Substitutions in a minibinder directed at the immunity protein Imm1

A phenylalanine on a helix of the immunity protein Imm1, from Microbacteriaceae, was the most distinctive residue of the site addressed by this 72-residue minibinder. All structures and changes in binding described here were computed, and none was measured.

Target sequence: MDVREYRDALRSVLESTEAETLRRLGLISRAAAEADIEEIVLDLFVDDDAEGPFDVWARFEGESVFVTQQRLGDERQLVDVVWTESGWEPPVPDRPSGWTRADLQEALVDVVAEWLTALLPTGAADRVWVLQTPDGEIDPRELRRPGRT

Starting binder: QSAFEILIEIAKKMLIKDKEETREFIKEFLEEAIKEKDKSIRVKGMLIKAEDIEEFVDFILEQLEKELEEEQ

The two are predicted to dock like this:
Amino acid sequence: MDVREYRDALRSVLESTEAETLRRLGLISRAAAEADIEEIVLDLFVDDDAEGPFDVWARFEGESVFVTQQRLGDERQLVDVVWTESGWEPPVPDRPSGWTRADLQEALVDVVAEWLTALLPTGAADRVWVLQTPDGEIDPRELRRPGRT
Amino acid sequence: QSAFEILIEIAKKMLIKDKEETREFIKEFLEEAIKEKDKSIRVKGMLIKAEDIEEFVDFILEQLEKELEEEQ
Repeated sequence: MDVREYRDALRSVLESTEAETLRRLGLISRAAAEADIEEIVLDLFVDDDAEGPFDVWARFEGESVFVTQQRLGDERQLVDVVWTESGWEPPVPDRPSGWTRADLQEALVDVVAEWLTALLPTGAADRVWVLQTPDGEIDPRELRRPGRT
Repeated sequence: QSAFEILIEIAKKMLIKDKEETREFIKEFLEEAIKEKDKSIRVKGMLIKAEDIEEFVDFILEQLEKELEEEQ
């Protein structure tokens, strides 16, 4: 599976979870506005074995992540890939053969940034949304709607 | 993951009897877990480093106390 095929497969899977993601983005955006938060950080976590599964969790820059967790609970989670009896759910593609962890993280950040940018609520432009990996291996990505500089 | 879930179940039972003993139990567990992982542990999209332990222990105890009150 090449990079383009992996990205297309992953995007299709993520789009199948879109309704709940939209609802949670709205909750996160509304909580940020109520708390006067200027920057929302989306952390993309890849497991140590880097086989394909990943998580995406929101937090608010400028406050303790424990405060963000108390404010939003688990609804600050935007992507949750779990192993089930039937395989990964949602059924994200495995890391392609020959890819490093960094290759996987870069592809994940690219696809997730594009996907979530398309889902951002109308009022999201009032705040900065940044997608990053906590280990810092991948440059952070600001989520910006087309036509913004 | 499953080790943290086991910790929480034990701590919840301990909390019924002694809050301060429970606090020290959780703190010691987290200190050892961070030491074994070299820098941090990961729980529910939170990255926990040594400097975060006291605040995370407070967070855990607050959640457990709320759960015990709801079970009354």

In the starting model, that phenylalanine, target F66, was surrounded by M46 and I48 from the binder's second strand and by D52, E55, F56 and F59 from its third helix. Binder R42, on the first strand, and K44, in the following loop, formed salt bridges with target D47 and D74, respectively. Each variant was made from, and compared with, the best design so far, termed the reference.

1. R42H+K44H+G45L+M46W was a far poorer predicted binder than the starting design. The binder adopted a different pose and lost both salt bridges. H42 and L45 made no stable contact, while H44 lay against target W57 and R76, hydrogen bonding to the latter. Whereas M46 had touched target V65, F66 and Q69, W46 met target F45, P134 and D135. Histidine, short and mostly neutral, was probably a poor replacement for the long cationic side chains.

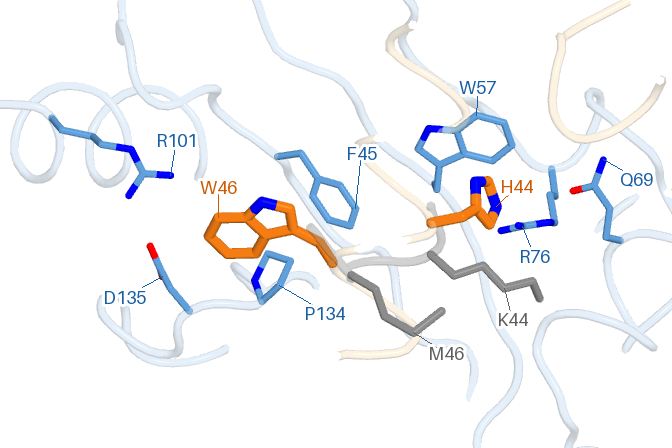
M46W and K44H in superimposed binders, with old side chains gray, new ones orange, and target residues, including F45, W57, R76 and P134, blue. The close-ups each come from a single predicted structure, whose polar contacts are dashed; only those that persist from model to model count as bonds in the text.

2. D52H+F56P+F59M+E62D came out far behind in the prediction. All four substitutions lay in the third helix, where D52, F56 and F59 had rested on target F66 and E62 had hydrogen bonded to target Q70. The variant could not be placed reliably, so its contacts were unknown. Proline may have disrupted the helix just as two aromatic rings were removed.

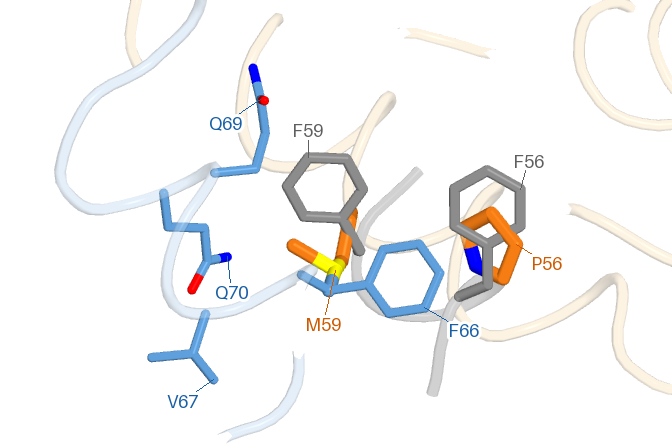
F59M and F56P beside target F66, V67, Q69 and Q70.

3. R42W+G45L+M46F+F56W was predicted to bind much more weakly. No dependable pose emerged. Tryptophan removed the charge that had paired R42 with target D47, and larger side chains replaced M46 and F56 beside target F66. Loop residue G45 had only grazed target F45, W57, V65 and R76, so leucine there may have crowded the interface or strained the turn.

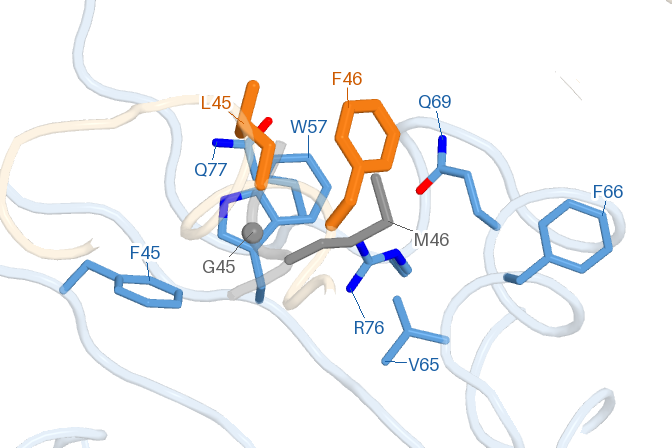
M46F and G45L near target F45, W57, V65 and F66.

4. R42Q+K44Q+D52S+F59N fell far behind the reference in the prediction. Glutamine could preserve neither salt bridge, and asparagine lacked the ring that F59 had laid against target F66, Q69 and Q70. The combined loss of charge and nonpolar surface was a plausible cause, although the modelled complex was too uncertain to confirm it.

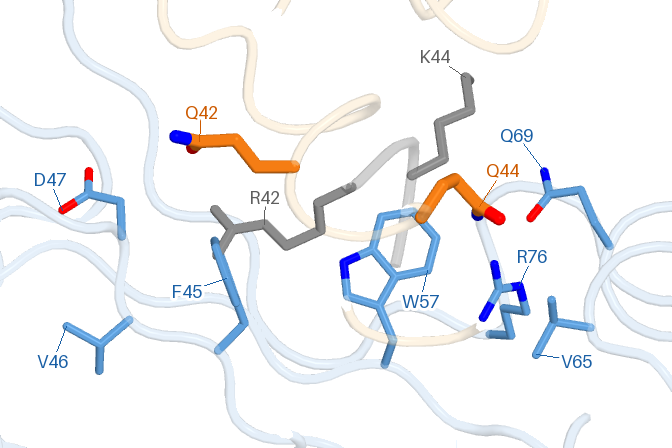
R42Q and K44Q near target F45, D47, W57 and R76.

5. M46A+I48L+E55S+F59L gave a much poorer predicted binder. Each original residue had touched target F66, and E55 had also hydrogen bonded to target S64. Three side chains became smaller and the fourth changed its branching, which probably loosened the enclosure of the target ring. No trustworthy arrangement was obtained for the new residues.

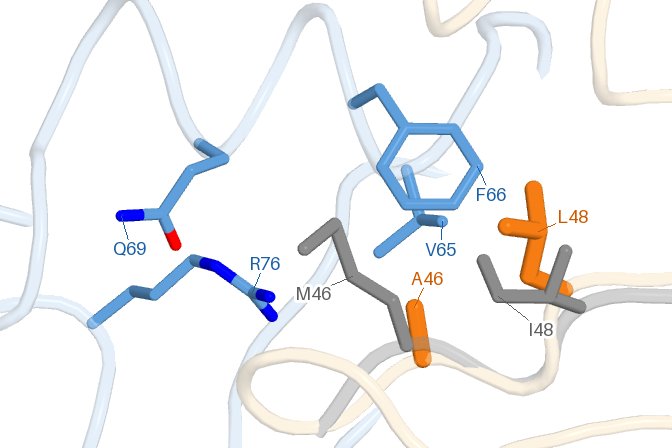
M46A and I48L beside target V65, F66, Q69 and R76.

6. With K44A+I48E+F59L+E62D, predicted binding was much weaker. The binder's position was unresolved. Alanine could not reproduce the way K44 lay along target W57 and reached target D74, while I48E introduced a charge where a hydrocarbon had met target F66. Either could have been costly, as could the shorter helical side chains facing target Q70.

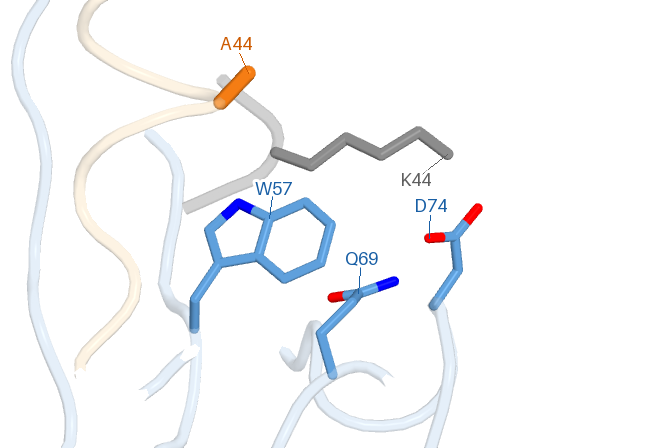
K44A, overlaid on the reference pose, with target W57, Q69 and D74.

7. R42I+K44A+D52L+F56M was also a far poorer predicted binder. Both cationic partners of the target aspartates were removed, and two helical neighbours of target F66 were replaced. Leucine and methionine can suit an aromatic surface, but any such benefit appeared insufficient here, and no credible pose was found.

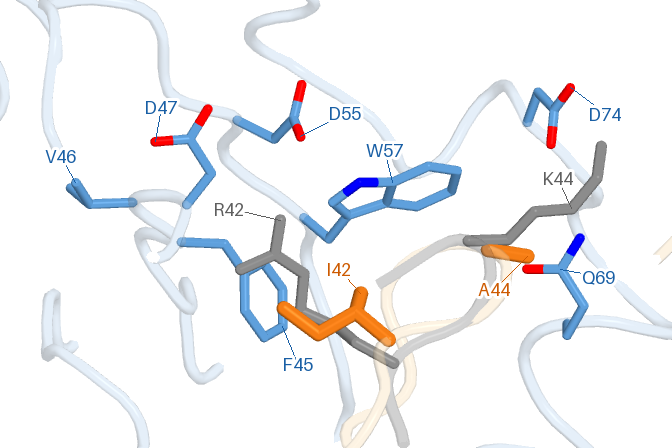
K44A and R42I near target F45, D47, W57 and D74.

8. The prediction put R42H+K44W+E55I+F59W far behind the reference. Rings replaced the flexible, positively charged R42 and K44, isoleucine could not keep the side-chain hydrogen bonding of E55, which had engaged target S64, and tryptophan added bulk beside target F66. Without a reliable pose, the loss of polar pairing remained only a likely explanation.

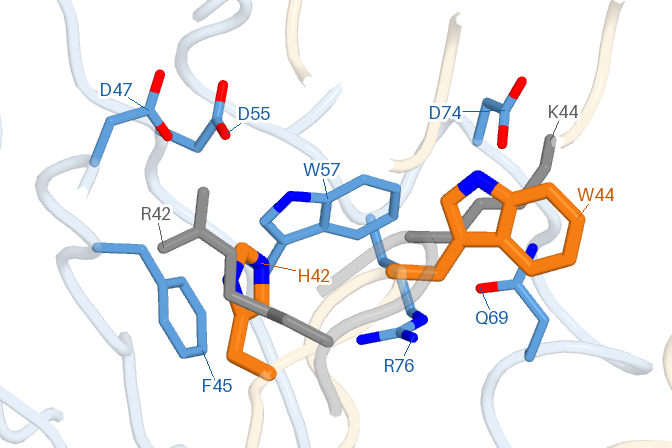
K44W and R42H near target F45, D47, W57 and D74.

9. A11S+R23K+L30V+D38G was predicted to bind more tightly and became the reference. Position 11 lay in the first helix, 23 and 30 in the second, and 38 in a loop. None held a steady contact with the target before or after, so the contacts did not explain the gain. An effect on the binder's own fold was possible.

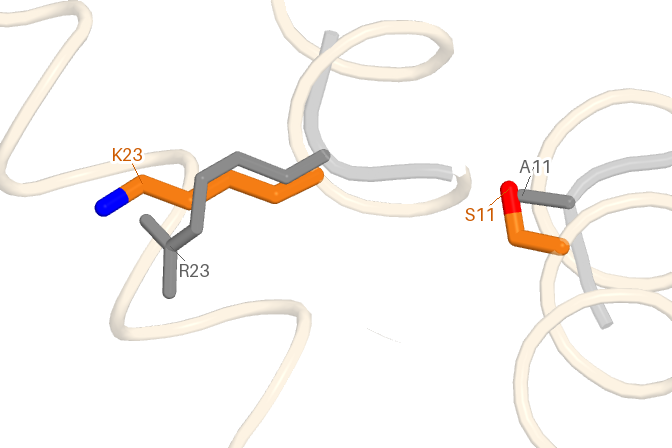
A11S and R23K, with no target residue near enough to be drawn.

10. F29M+L47I+E62V+Q63L came out ahead in the prediction, and all four substitutions were carried forward. On the second strand, I47 rested against target F45 and P134, as L47 had in the reference. V62 gave up the hydrogen bond to target Q70 and merely brushed it, while M29 and L63 made no lasting contact. Isoleucine's preference for strands may have helped, but its contribution was not isolated. The E62 hydrogen bond was evidently dispensable in this setting.

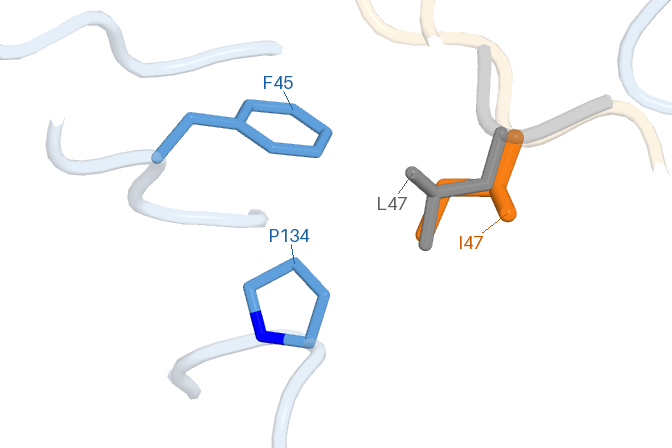
L47I beside target F45 and P134.

11. K44R+D52P+E55Y+F56Y was a much poorer predicted binder than the new reference. Arginine kept the loop's charge but changed its shape, and the other substitutions altered the helical face that had met target F66. Proline might have distorted that face, or the tyrosines overfilled it, but the placement was too doubtful to tell.

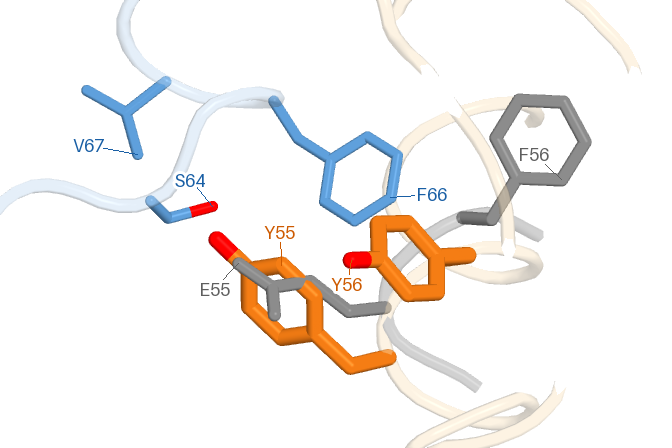
E55Y and F56Y, overlaid on the reference pose, with target S64, F66 and V67.

12. K44R+M46E+I48L+F56V was predicted to bind far more weakly. No convincing complex formed in the model. M46 had covered target V65, F66 and Q69, where a glutamate would probably have had to shed water without gaining a countercharge. Valine at position 56 also offered target F66 much less surface than phenylalanine had.

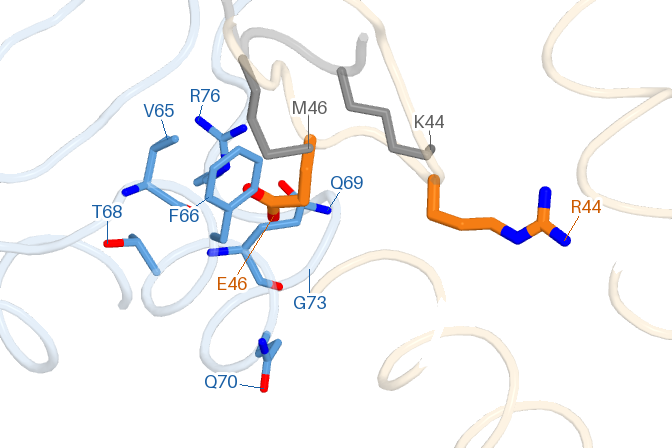
M46E and K44R, overlaid on the reference pose, near target V65, F66, Q69 and R76.

13. I47L+I48F+F56M+F59L came out far behind in the prediction. I47L restored a residue present in earlier references, which cast more suspicion on the changes around target F66, where a ring was added to the strand and two were removed from the helix. All the side chains stayed hydrophobic, yet the pose became uncertain, suggesting that shape mattered as well.

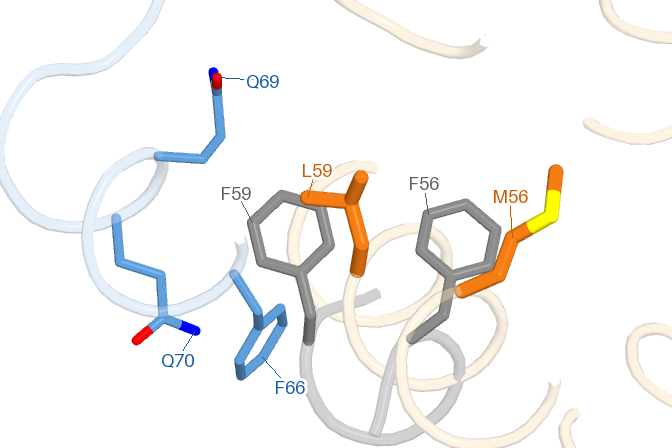
F59L and F56M beside target F66, Q69 and Q70.

14. G45D+D52N+E55D+F56Y yielded a far poorer predicted binder. The helical substitutions were chemically modest, although a shorter acid at position 55 might no longer have reached target S64. G45D put a charged side chain where glycine had skimmed target F45, W57 and R76, and may have restricted the loop. The new contacts could not be established.

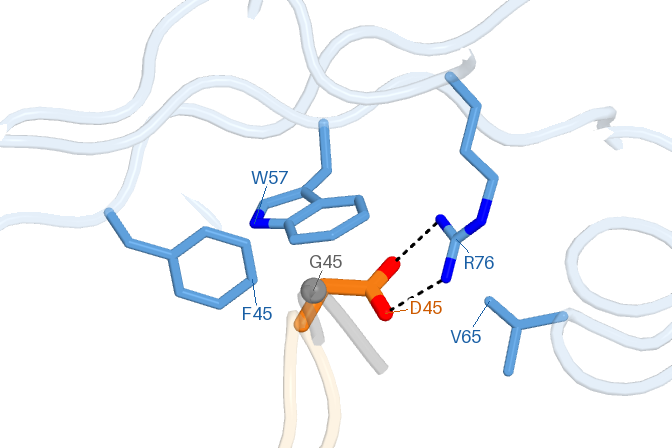
G45D beside target F45, W57, V65 and R76.

15. For R42K+M46E+F59L+V62N, much weaker binding was predicted. Lysine retained the charge of R42 but lacked its flat guanidinium group, which suited target F45 and D47, and V62 had had little contact to lose. Placing an acid at position 46 and removing the F59 ring, both beside target F66, were plausible causes, though no settled pose was available to distinguish them.

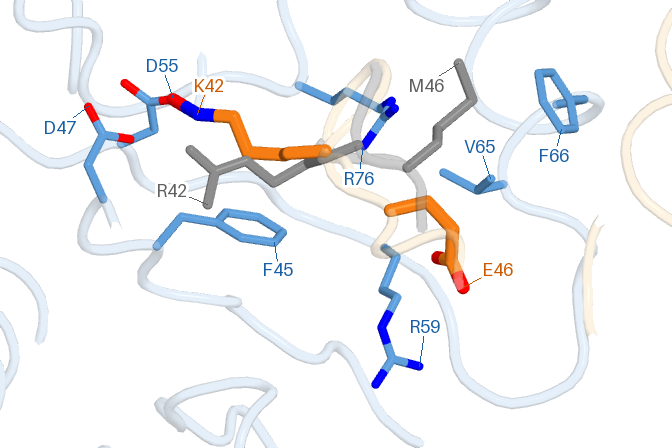
M46E and R42K near target F45, D47, V65 and F66.

16. I10V+E21K+K27R+I48V came out about level in the prediction, and the reference was retained. Positions 10, 21 and 27, in the first two helices, had no steady contact with the target in either design. V48 still touched target F66, and binder V62 now settled against target Q70. A slightly smaller branched hydrophobic residue thus appeared acceptable at position 48.

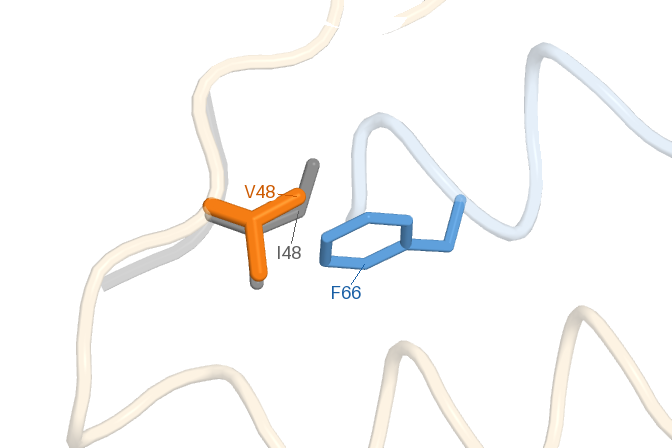
I48V beside target F66.

The best design was variant 10, a better predicted binder than the starting design, with a confidently modelled interface. It combined A11S+R23K+L30V+D38G with F29M+L47I+E62V+Q63L.

Final binder: QSAFEILIEISKKMLIKDKEETKEFIKEMVEEAIKEKGKSIRVKGMIIKAEDIEEFVDFILVLLEKELEEEQ

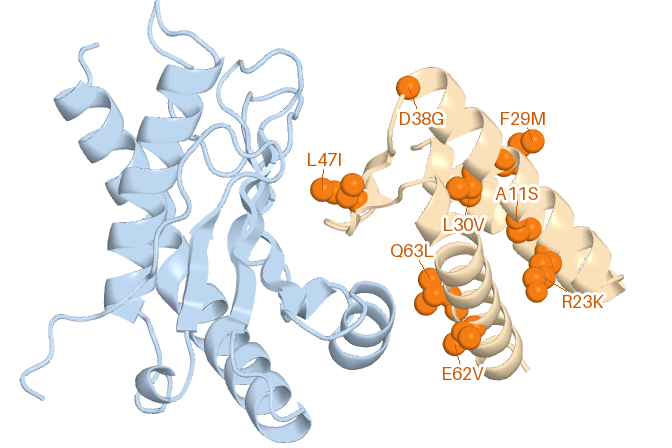
The final complex, with the target pale blue, the binder pale orange, and side chains differing from the start as orange spheres.

The predictions favored a binder that enclosed target F66 with a flexible nonpolar M46, a branched isoleucine or valine at 48, and phenylalanines at 56 and 59. Binder D52 and E55 completed this surround, with E55 hydrogen bonding to target S64. Alongside it, the favored designs kept the long cations R42, against target F45 and D47, and K44, against target W57 and D74, with the K44 backbone bonded to target R76. They also kept glycine at 45 and an aliphatic residue at 47 facing target F45 and P134.

Because substitutions always came in groups, these preferences were inferred and not individually established. The predictions disfavored combinations that removed the cations, replaced G45, put proline in the third helix, placed acids at 46 or 48, or exchanged either helical phenylalanine. Predicted gains came only when the cations and the residues around target F66 were left intact and changes were confined to the edge of the interface or beyond it.